Scientist: The target is a CARDB domain-containing protein: MELRQENGVDIAYDVVSTQGAAENLTGMESVNVYGMVWNIGDKEAKNVTVTVIFTDTAHDKVVRKTVVDGVDLPPKGAVSVEFNAEYLRELTIPKTSVDEIIQVNWIEDGQLKTLTSRGM

The starting nanobody, numbered sequentially, is: QVQLQQSGGGLVQAGGSLRLSCAASGRTSSIAFTGWFRQAPGKEREFVGGILGSSGETTYADSVRGRFTISRDDAKATVYLQMNSLKPEDTAVYYCATHAWSGSSRPRITPPIWGQGTQVTVSS

Co-folded model of the target and the binder:
Amino acid sequence: MELRQENGVDIAYDVVSTQGAAENLTGMESVNVYGMVWNIGDKEAKNVTVTVIFTDTAHDKVVRKTVVDGVDLPPKGAVSVEFNAEYLRELTIPKTSVDEIIQVNWIEDGQLKTLTSRGM
Amino acid sequence: QVQLQQSGGGLVQAGGSLRLSCAASGRTSSIAFTGWFRQAPGKEREFVGGILGSSGETTYADSVRGRFTISRDDAKATVYLQMNSLKPEDTAVYYCATHAWSGSSRPRITPPIWGQGTQVTVSS
């Protein structure tokens, strides 16, 4: 037990994105987000949700996809949860016009907690 | 499909240094995170620090920050824990563990892959 205890839950994450090939002459390419979350703290994270958020600045739109819905994450790195999401990007817009982040929500001591991945 | 082989460790006097190694084999490109954990006799296992497979960003428990450094050698698929300014309280069995991508098309809950453990003993 640490002398100065963090409040029990400590969510770690990793996300990567890849670009798929254009599909069947649709003029679209998939932007795929692969993510993983785990809890390295010493309390269980209850009711974890993970949402992947695509921001397309070329079209001024935001798409939110919930990819993990209501999972408990045991403490001490005991398990991880991996997930993925896809956004279809028109080939005419730059790849850099689409940004991807994740938002993780959980319940800790009866309170909703939120973590948002770092963007560029 | 990832295996971890630990090395390093041993007996050292307080104030000394040790470097632990965690060498991965198998499908090492699938490693998302490698963490170091320790367990002292009679205590629960605790997180020490870790490194992200994608970015190489590191994080540390407060008890070791400033004294321990995590690094990696991508060519050898090896993660290191450099332990400096060691204290008797650092005496424990140290484990590395990885969370690896499974390649599944749907959400999966999986345990990490653990190394075999390495004893570190710090004498006063």

Colleague: None of these binders has been made or tested; structures and binding effects alike are predictions.

Scientist: How does p.Leu52Phe affect recognition? This CDR2 leucine rests against the target's Asp14 and Trp38.

Colleague: Predicted recognition is essentially the same, so leucine stays. Phenylalanine keeps target Trp38 and trades Asp14 for Met1 and Ala12, apparently an even exchange.

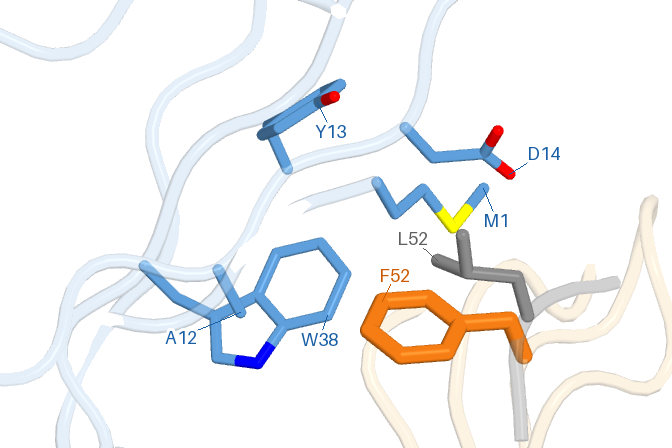
The binder's p.Leu52Phe, old side chain gray and new orange, with target Met1, Ala12, Asp14 and Trp38 in blue. Here and below, any dashes link polar atoms that lie close in one sampled model; the text follows the consensus of the predictions, so the two can differ.

Scientist: Neighbouring Gly53 just grazes target Asp14. Could p.Gly53Asp cost the binder some grip?

Colleague: No, the modelled grip stays as before, and we keep glycine. The aspartate makes no lasting target contact, which may be why its charge is tolerated.

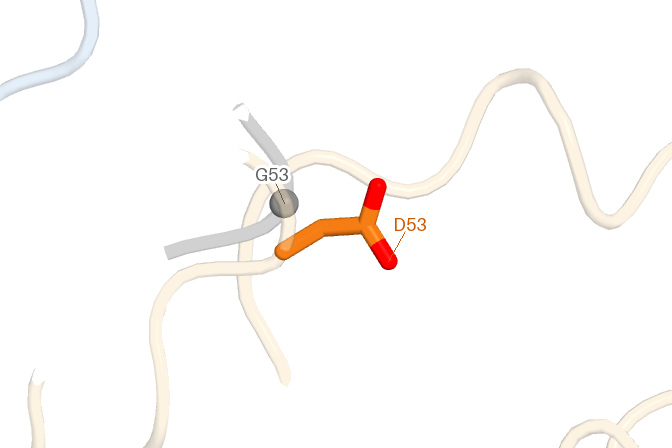
The binder's p.Gly53Asp, with no target residue close enough to draw.

Scientist: In CDR3, Ile109 lies against target Val71 and Val79. Does p.Ile109Val improve binding?

Colleague: No, it's predicted to be roughly neutral and isn't adopted. Valine touches target Val79 and Val81, so a smaller branched hydrocarbon seems adequate for this greasy patch.

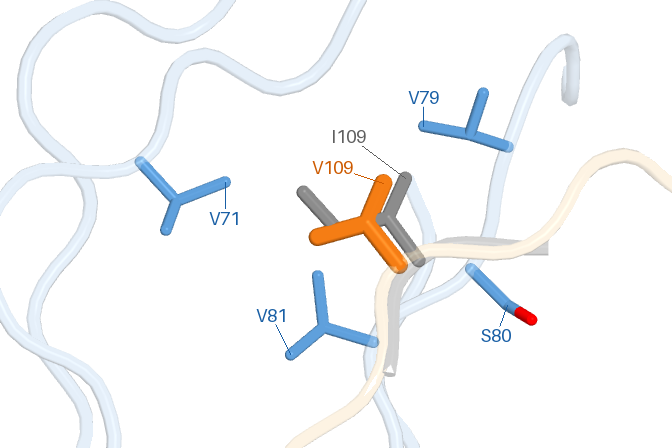
The binder's p.Ile109Val beside target Val71, Val79 and Val81.

Scientist: Binder Arg108 hydrogen-bonds to target Glu82, backbone to backbone. Should p.Arg108Asn keep, gain or lose binding?

Colleague: It's expected to keep it, and arginine stays. Asparagine makes the same backbone bond, suggesting that the positive charge is dispensable.

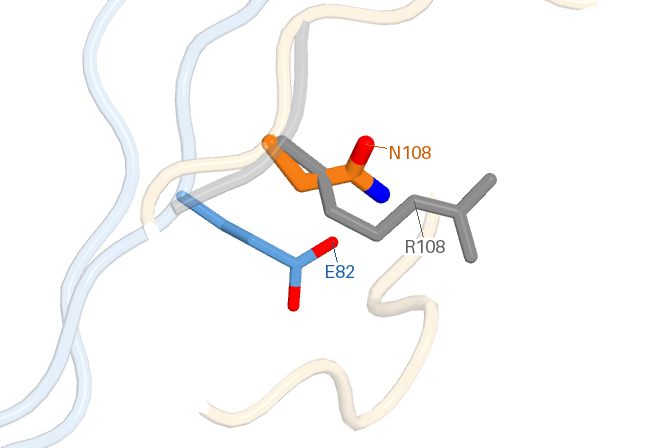
The binder's p.Arg108Asn beside target Glu82.

Scientist: I'm tempted to drop p.Pro112Tyr, which replaces a CDR3 proline touching target Ala78. Would I miss a better binder?

Colleague: No, drop it; predicted binding declines. Tyrosine reaches target Gly77 as well as Ala78, but the salt bridge from binder Glu44 to target Lys76 disappears. The bulky ring may shift how the binder sits.

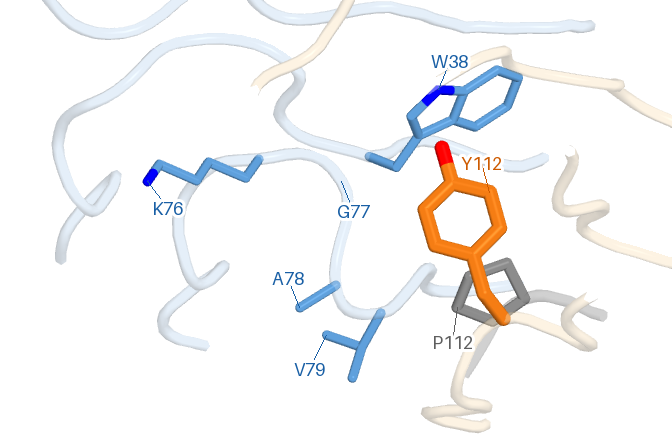
The binder's p.Pro112Tyr near target Lys76, Gly77 and Ala78.

Scientist: Ser104 in CDR3 only brushes target Glu82 and Asn84. What does p.Ser104Gln do to recognition?

Colleague: It looks unchanged in the predictions, so serine remains. Glutamine merely skims target Glu82, and its extra length seems to find nothing to hold.

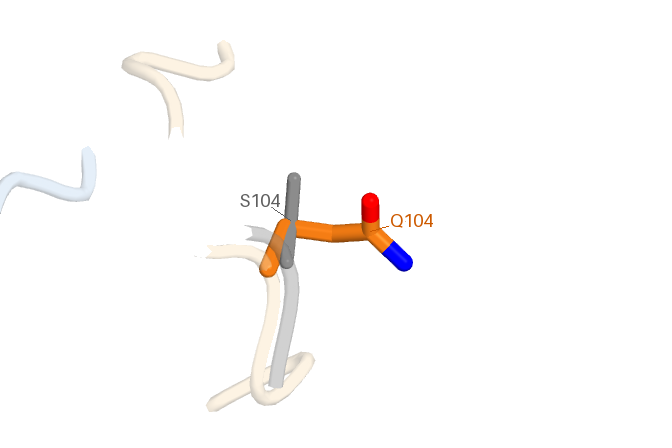
The binder's p.Ser104Gln, with no target residue near enough to show.

Scientist: Binder His99 contacts target Met36, Trp38, Val79 and Ser80, hydrogen-bonding to Ser80 and the Gly77 backbone. Binder Arg108 has its backbone bond to Glu82. Could p.His99Glu with p.Arg108Lys loosen the grip?

Colleague: Yes, the predicted grip loosens drastically, and the pair is discarded. No reliable binding arrangement emerges. I suspect the charged glutamate in a largely nonpolar site, since position 108 tolerated asparagine, but neither mutation appears alone.

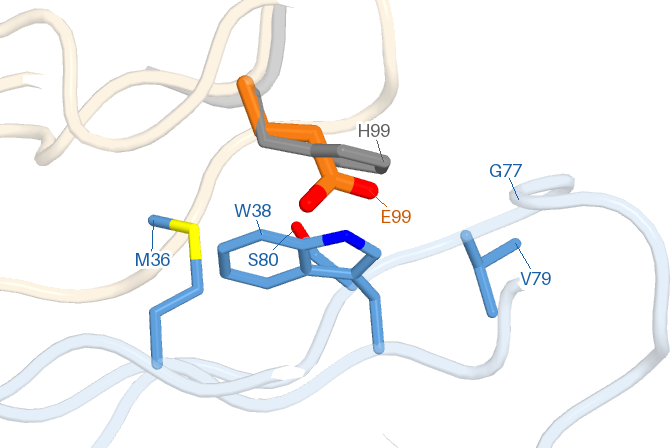
The binder's p.His99Glu, laid onto the earlier design's pose, near target Met36, Trp38 and Ser80.

Scientist: Gly103 in CDR3 makes only glancing contact with target Glu82. Does p.Gly103Phe improve binding?

Colleague: Yes, by prediction, and this variant becomes the working design. The ring lies against target Tyr34, while its backbone hydrogen-bonds to Glu82. It probably covers aromatic surface that glycine, lacking a side chain, cannot.

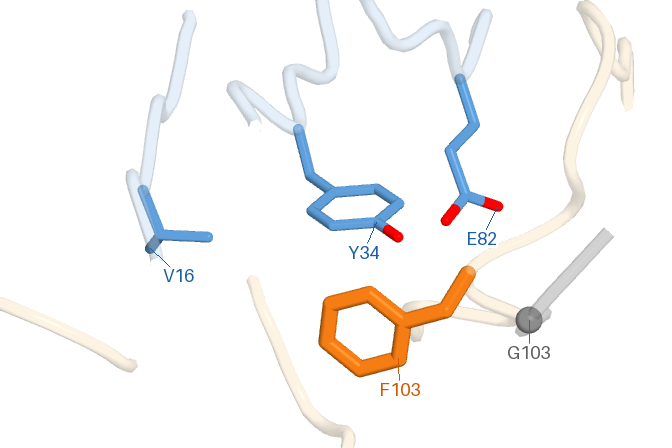
The binder's p.Gly103Phe with target Val16, Tyr34 and Glu82.

Scientist: Binder Ile109 now sits against target Val79 and Val81. Is p.Ile109Asp expected to keep, gain or lose binding?

Colleague: It's likely to lose a great deal, so isoleucine stays. Aspartate holds only target Val79, and binder Trp101 loses contact with Glu82. Valines offer a carboxylate nothing to replace the water it sheds, which probably explains why this fails where valine was tolerated.

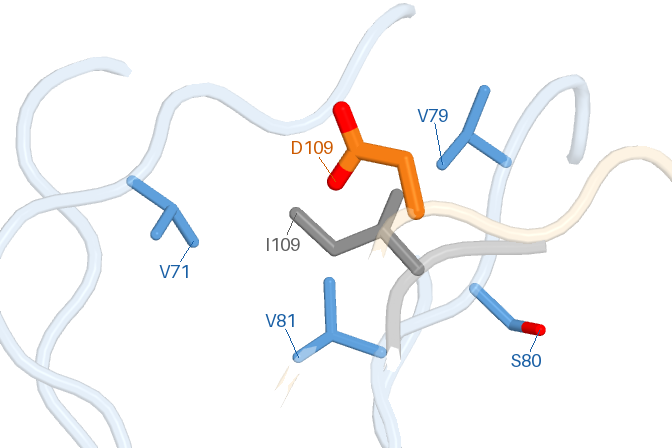
The binder's p.Ile109Asp facing target Val71, Val79 and Val81.

Scientist: Binder Leu52 touches target Asp14 and Trp38, while Pro107 in CDR3 hardly reaches Val67, Glu82 and Phe83. Would skipping p.Leu52Ile with p.Pro107Ile mean missing a better binder?

Colleague: Yes, it's predicted to bind better, and both mutations enter the working design. Ile52 retains leucine's partners, and Ile107 settles against target Val68 and Val81. Binder Phe33 also gains target Ile40. The added hydrophobic packing could explain the gain, though this variant can't apportion credit.

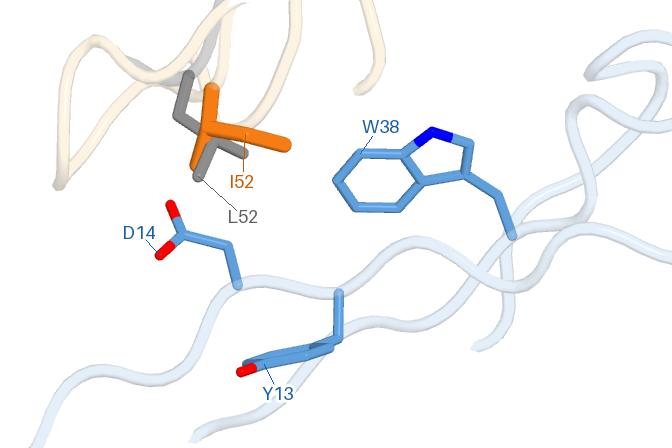
The binder's p.Leu52Ile beside target Tyr13, Asp14 and Trp38.

Scientist: How does the reversal p.Ile107Pro affect recognition, given Ile107's contacts with target Val68 and Val81?

Colleague: Predicted recognition suffers, so Ile107 stays. Proline again only skims the surface, and binder His99 loses its bond to target Gly77. With Ile52 unchanged, this isolates a benefit from Ile107, plausibly through its longer hydrophobic reach.

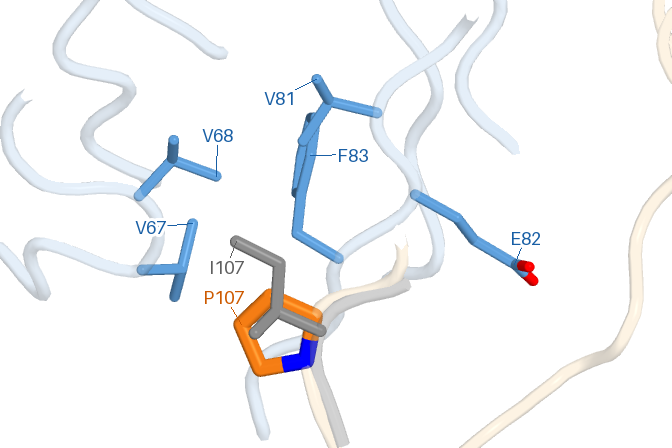
The binder's p.Ile107Pro near target Val67, Val68, Val81 and Phe83.

Scientist: Binder Arg108 bonds to target Glu82's backbone, and Ile109 now touches Val71, Val79 and Val81. Could p.Arg108Ile with p.Ile109Val cost some grip?

Colleague: Yes, the modelled grip loosens sharply, and neither is retained. The backbone bond survives, and Val109 loses only target Val71, which hardly explains so large a decline. Val109 was tolerated in the starting design, so Ile108 or the combination may be responsible.

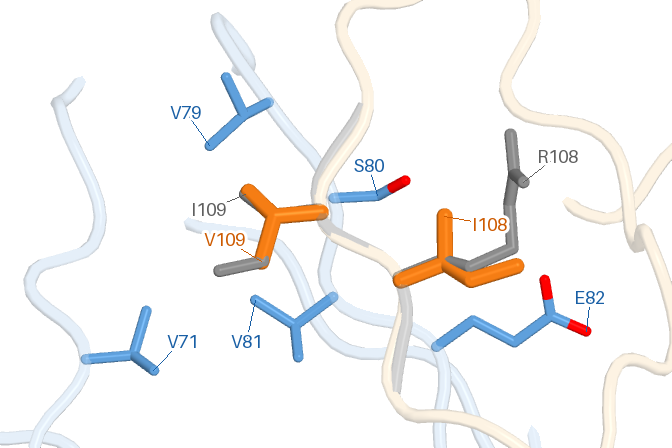
The binder's p.Arg108Ile and p.Ile109Val near target Val71, Val79, Val81 and Glu82.

Scientist: Pro111 in CDR3 lightly touches target Ala78 and Val79. Does p.Pro111Arg improve binding?

Colleague: No, predicted binding is far worse, and proline stays. Arginine just brushes target Ala78, which binder Pro112 no longer contacts, although binder Thr110 gains a hydrogen bond to Ser80. Those changes seem too small to explain it; perhaps proline's rigidity shapes the loop.

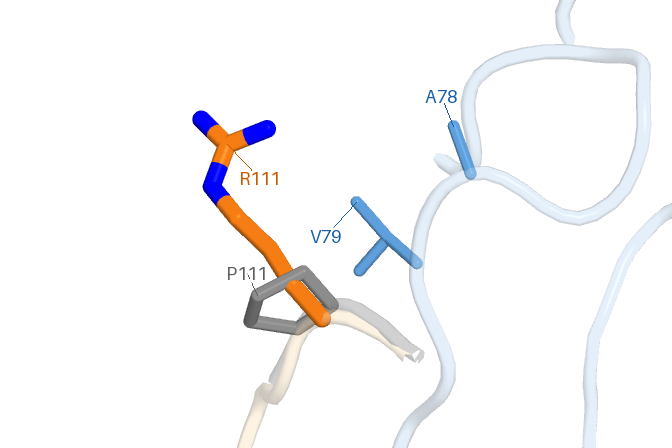
The binder's p.Pro111Arg beside target Ala78 and Val79.

Scientist: In CDR1, Phe33 leans on target Trp38 and Ile40. Should p.Phe33Met keep, gain or lose binding?

Colleague: It's likely to gain, and joins the working design. Methionine keeps target Trp38, leaves Ile40, and reaches Ala12, Tyr13, Asp14 and Met36. Binder Phe37 gains Trp38 and Gly77, while Ile52 loses Trp38 and His99 loses Gly77 and Val79. A flexible chain may fit across these strands better than a rigid ring.

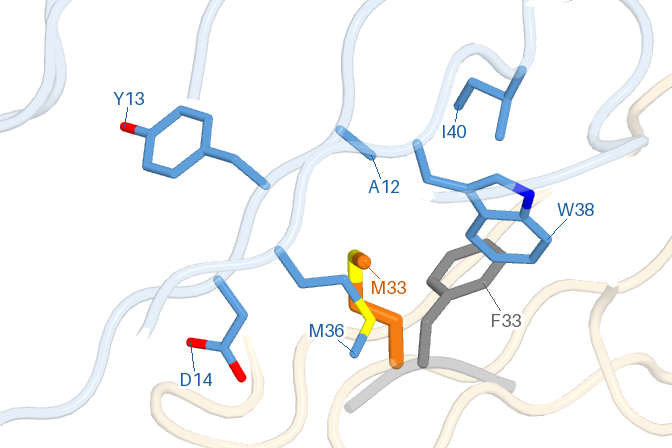
The binder's p.Phe33Met among target Ala12, Tyr13, Asp14, Met36, Trp38 and Ile40.

Scientist: Binder Ile109 still contacts target Val71, Val79 and Val81. If I drop p.Ile109Leu, do I miss a better binder?

Colleague: No, computed binding declines, so isoleucine remains. Leucine touches the same valines, but binder Ala97 and Pro112 lose target Trp38, and binder Asp62 loses its backbone bond to Glu6. Branching next to the backbone, shared by isoleucine and valine, may suit this strand-like stretch better.

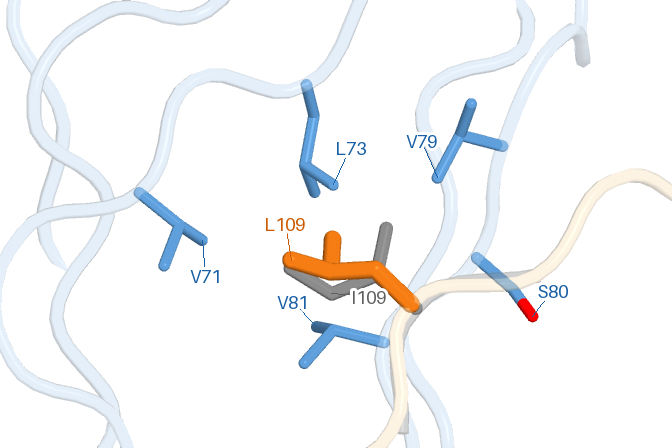
The binder's p.Ile109Leu against target Val71, Val79 and Val81.

Scientist: Which design comes out best overall?

Colleague: The one carrying p.Phe33Met, p.Leu52Ile, p.Gly103Phe and p.Pro107Ile, with a confidently modelled interface and far better predicted binding than the start: QVQLQQSGGGLVQAGGSLRLSCAASGRTSSIAMTGWFRQAPGKEREFVGGIIGSSGETTYADSVRGRFTISRDDAKATVYLQMNSLKPEDTAVYYCATHAWSFSSRIRITPPIWGQGTQVTVSS

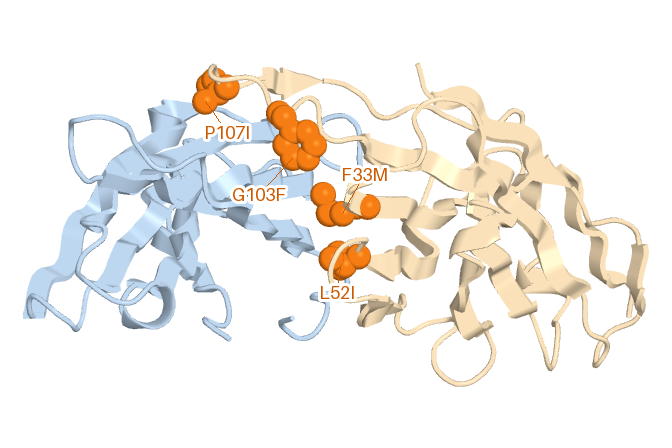
The final complex, target pale blue and binder pale orange, with side chains that differ from the start as orange spheres.

Scientist: What does this target want from a binder?

Colleague: The predictions favor hydrophobic coverage of its strands. That means flexible Met33 beside target Met36 and Trp38, aromatic Phe103 against Tyr34, and Ile109 on the valine patch. Ile107 helps too, now resting on target Phe83.

They also favor keeping the binder's core: His99 at target Trp38 and Ser80, Trp101 across Tyr34 and Met36, backbone pairing from Arg108 and Thr110 to Glu82 and Ser80, and Glu44's salt bridge to Lys76. Binder positions 52, 53 and 104 tolerate the changes tried.

They argue against aspartate or leucine at 109, arginine replacing Pro111 and tyrosine replacing Pro112. Glutamate at 99 and isoleucine at 108 are also suspect, though each appears only alongside another mutation.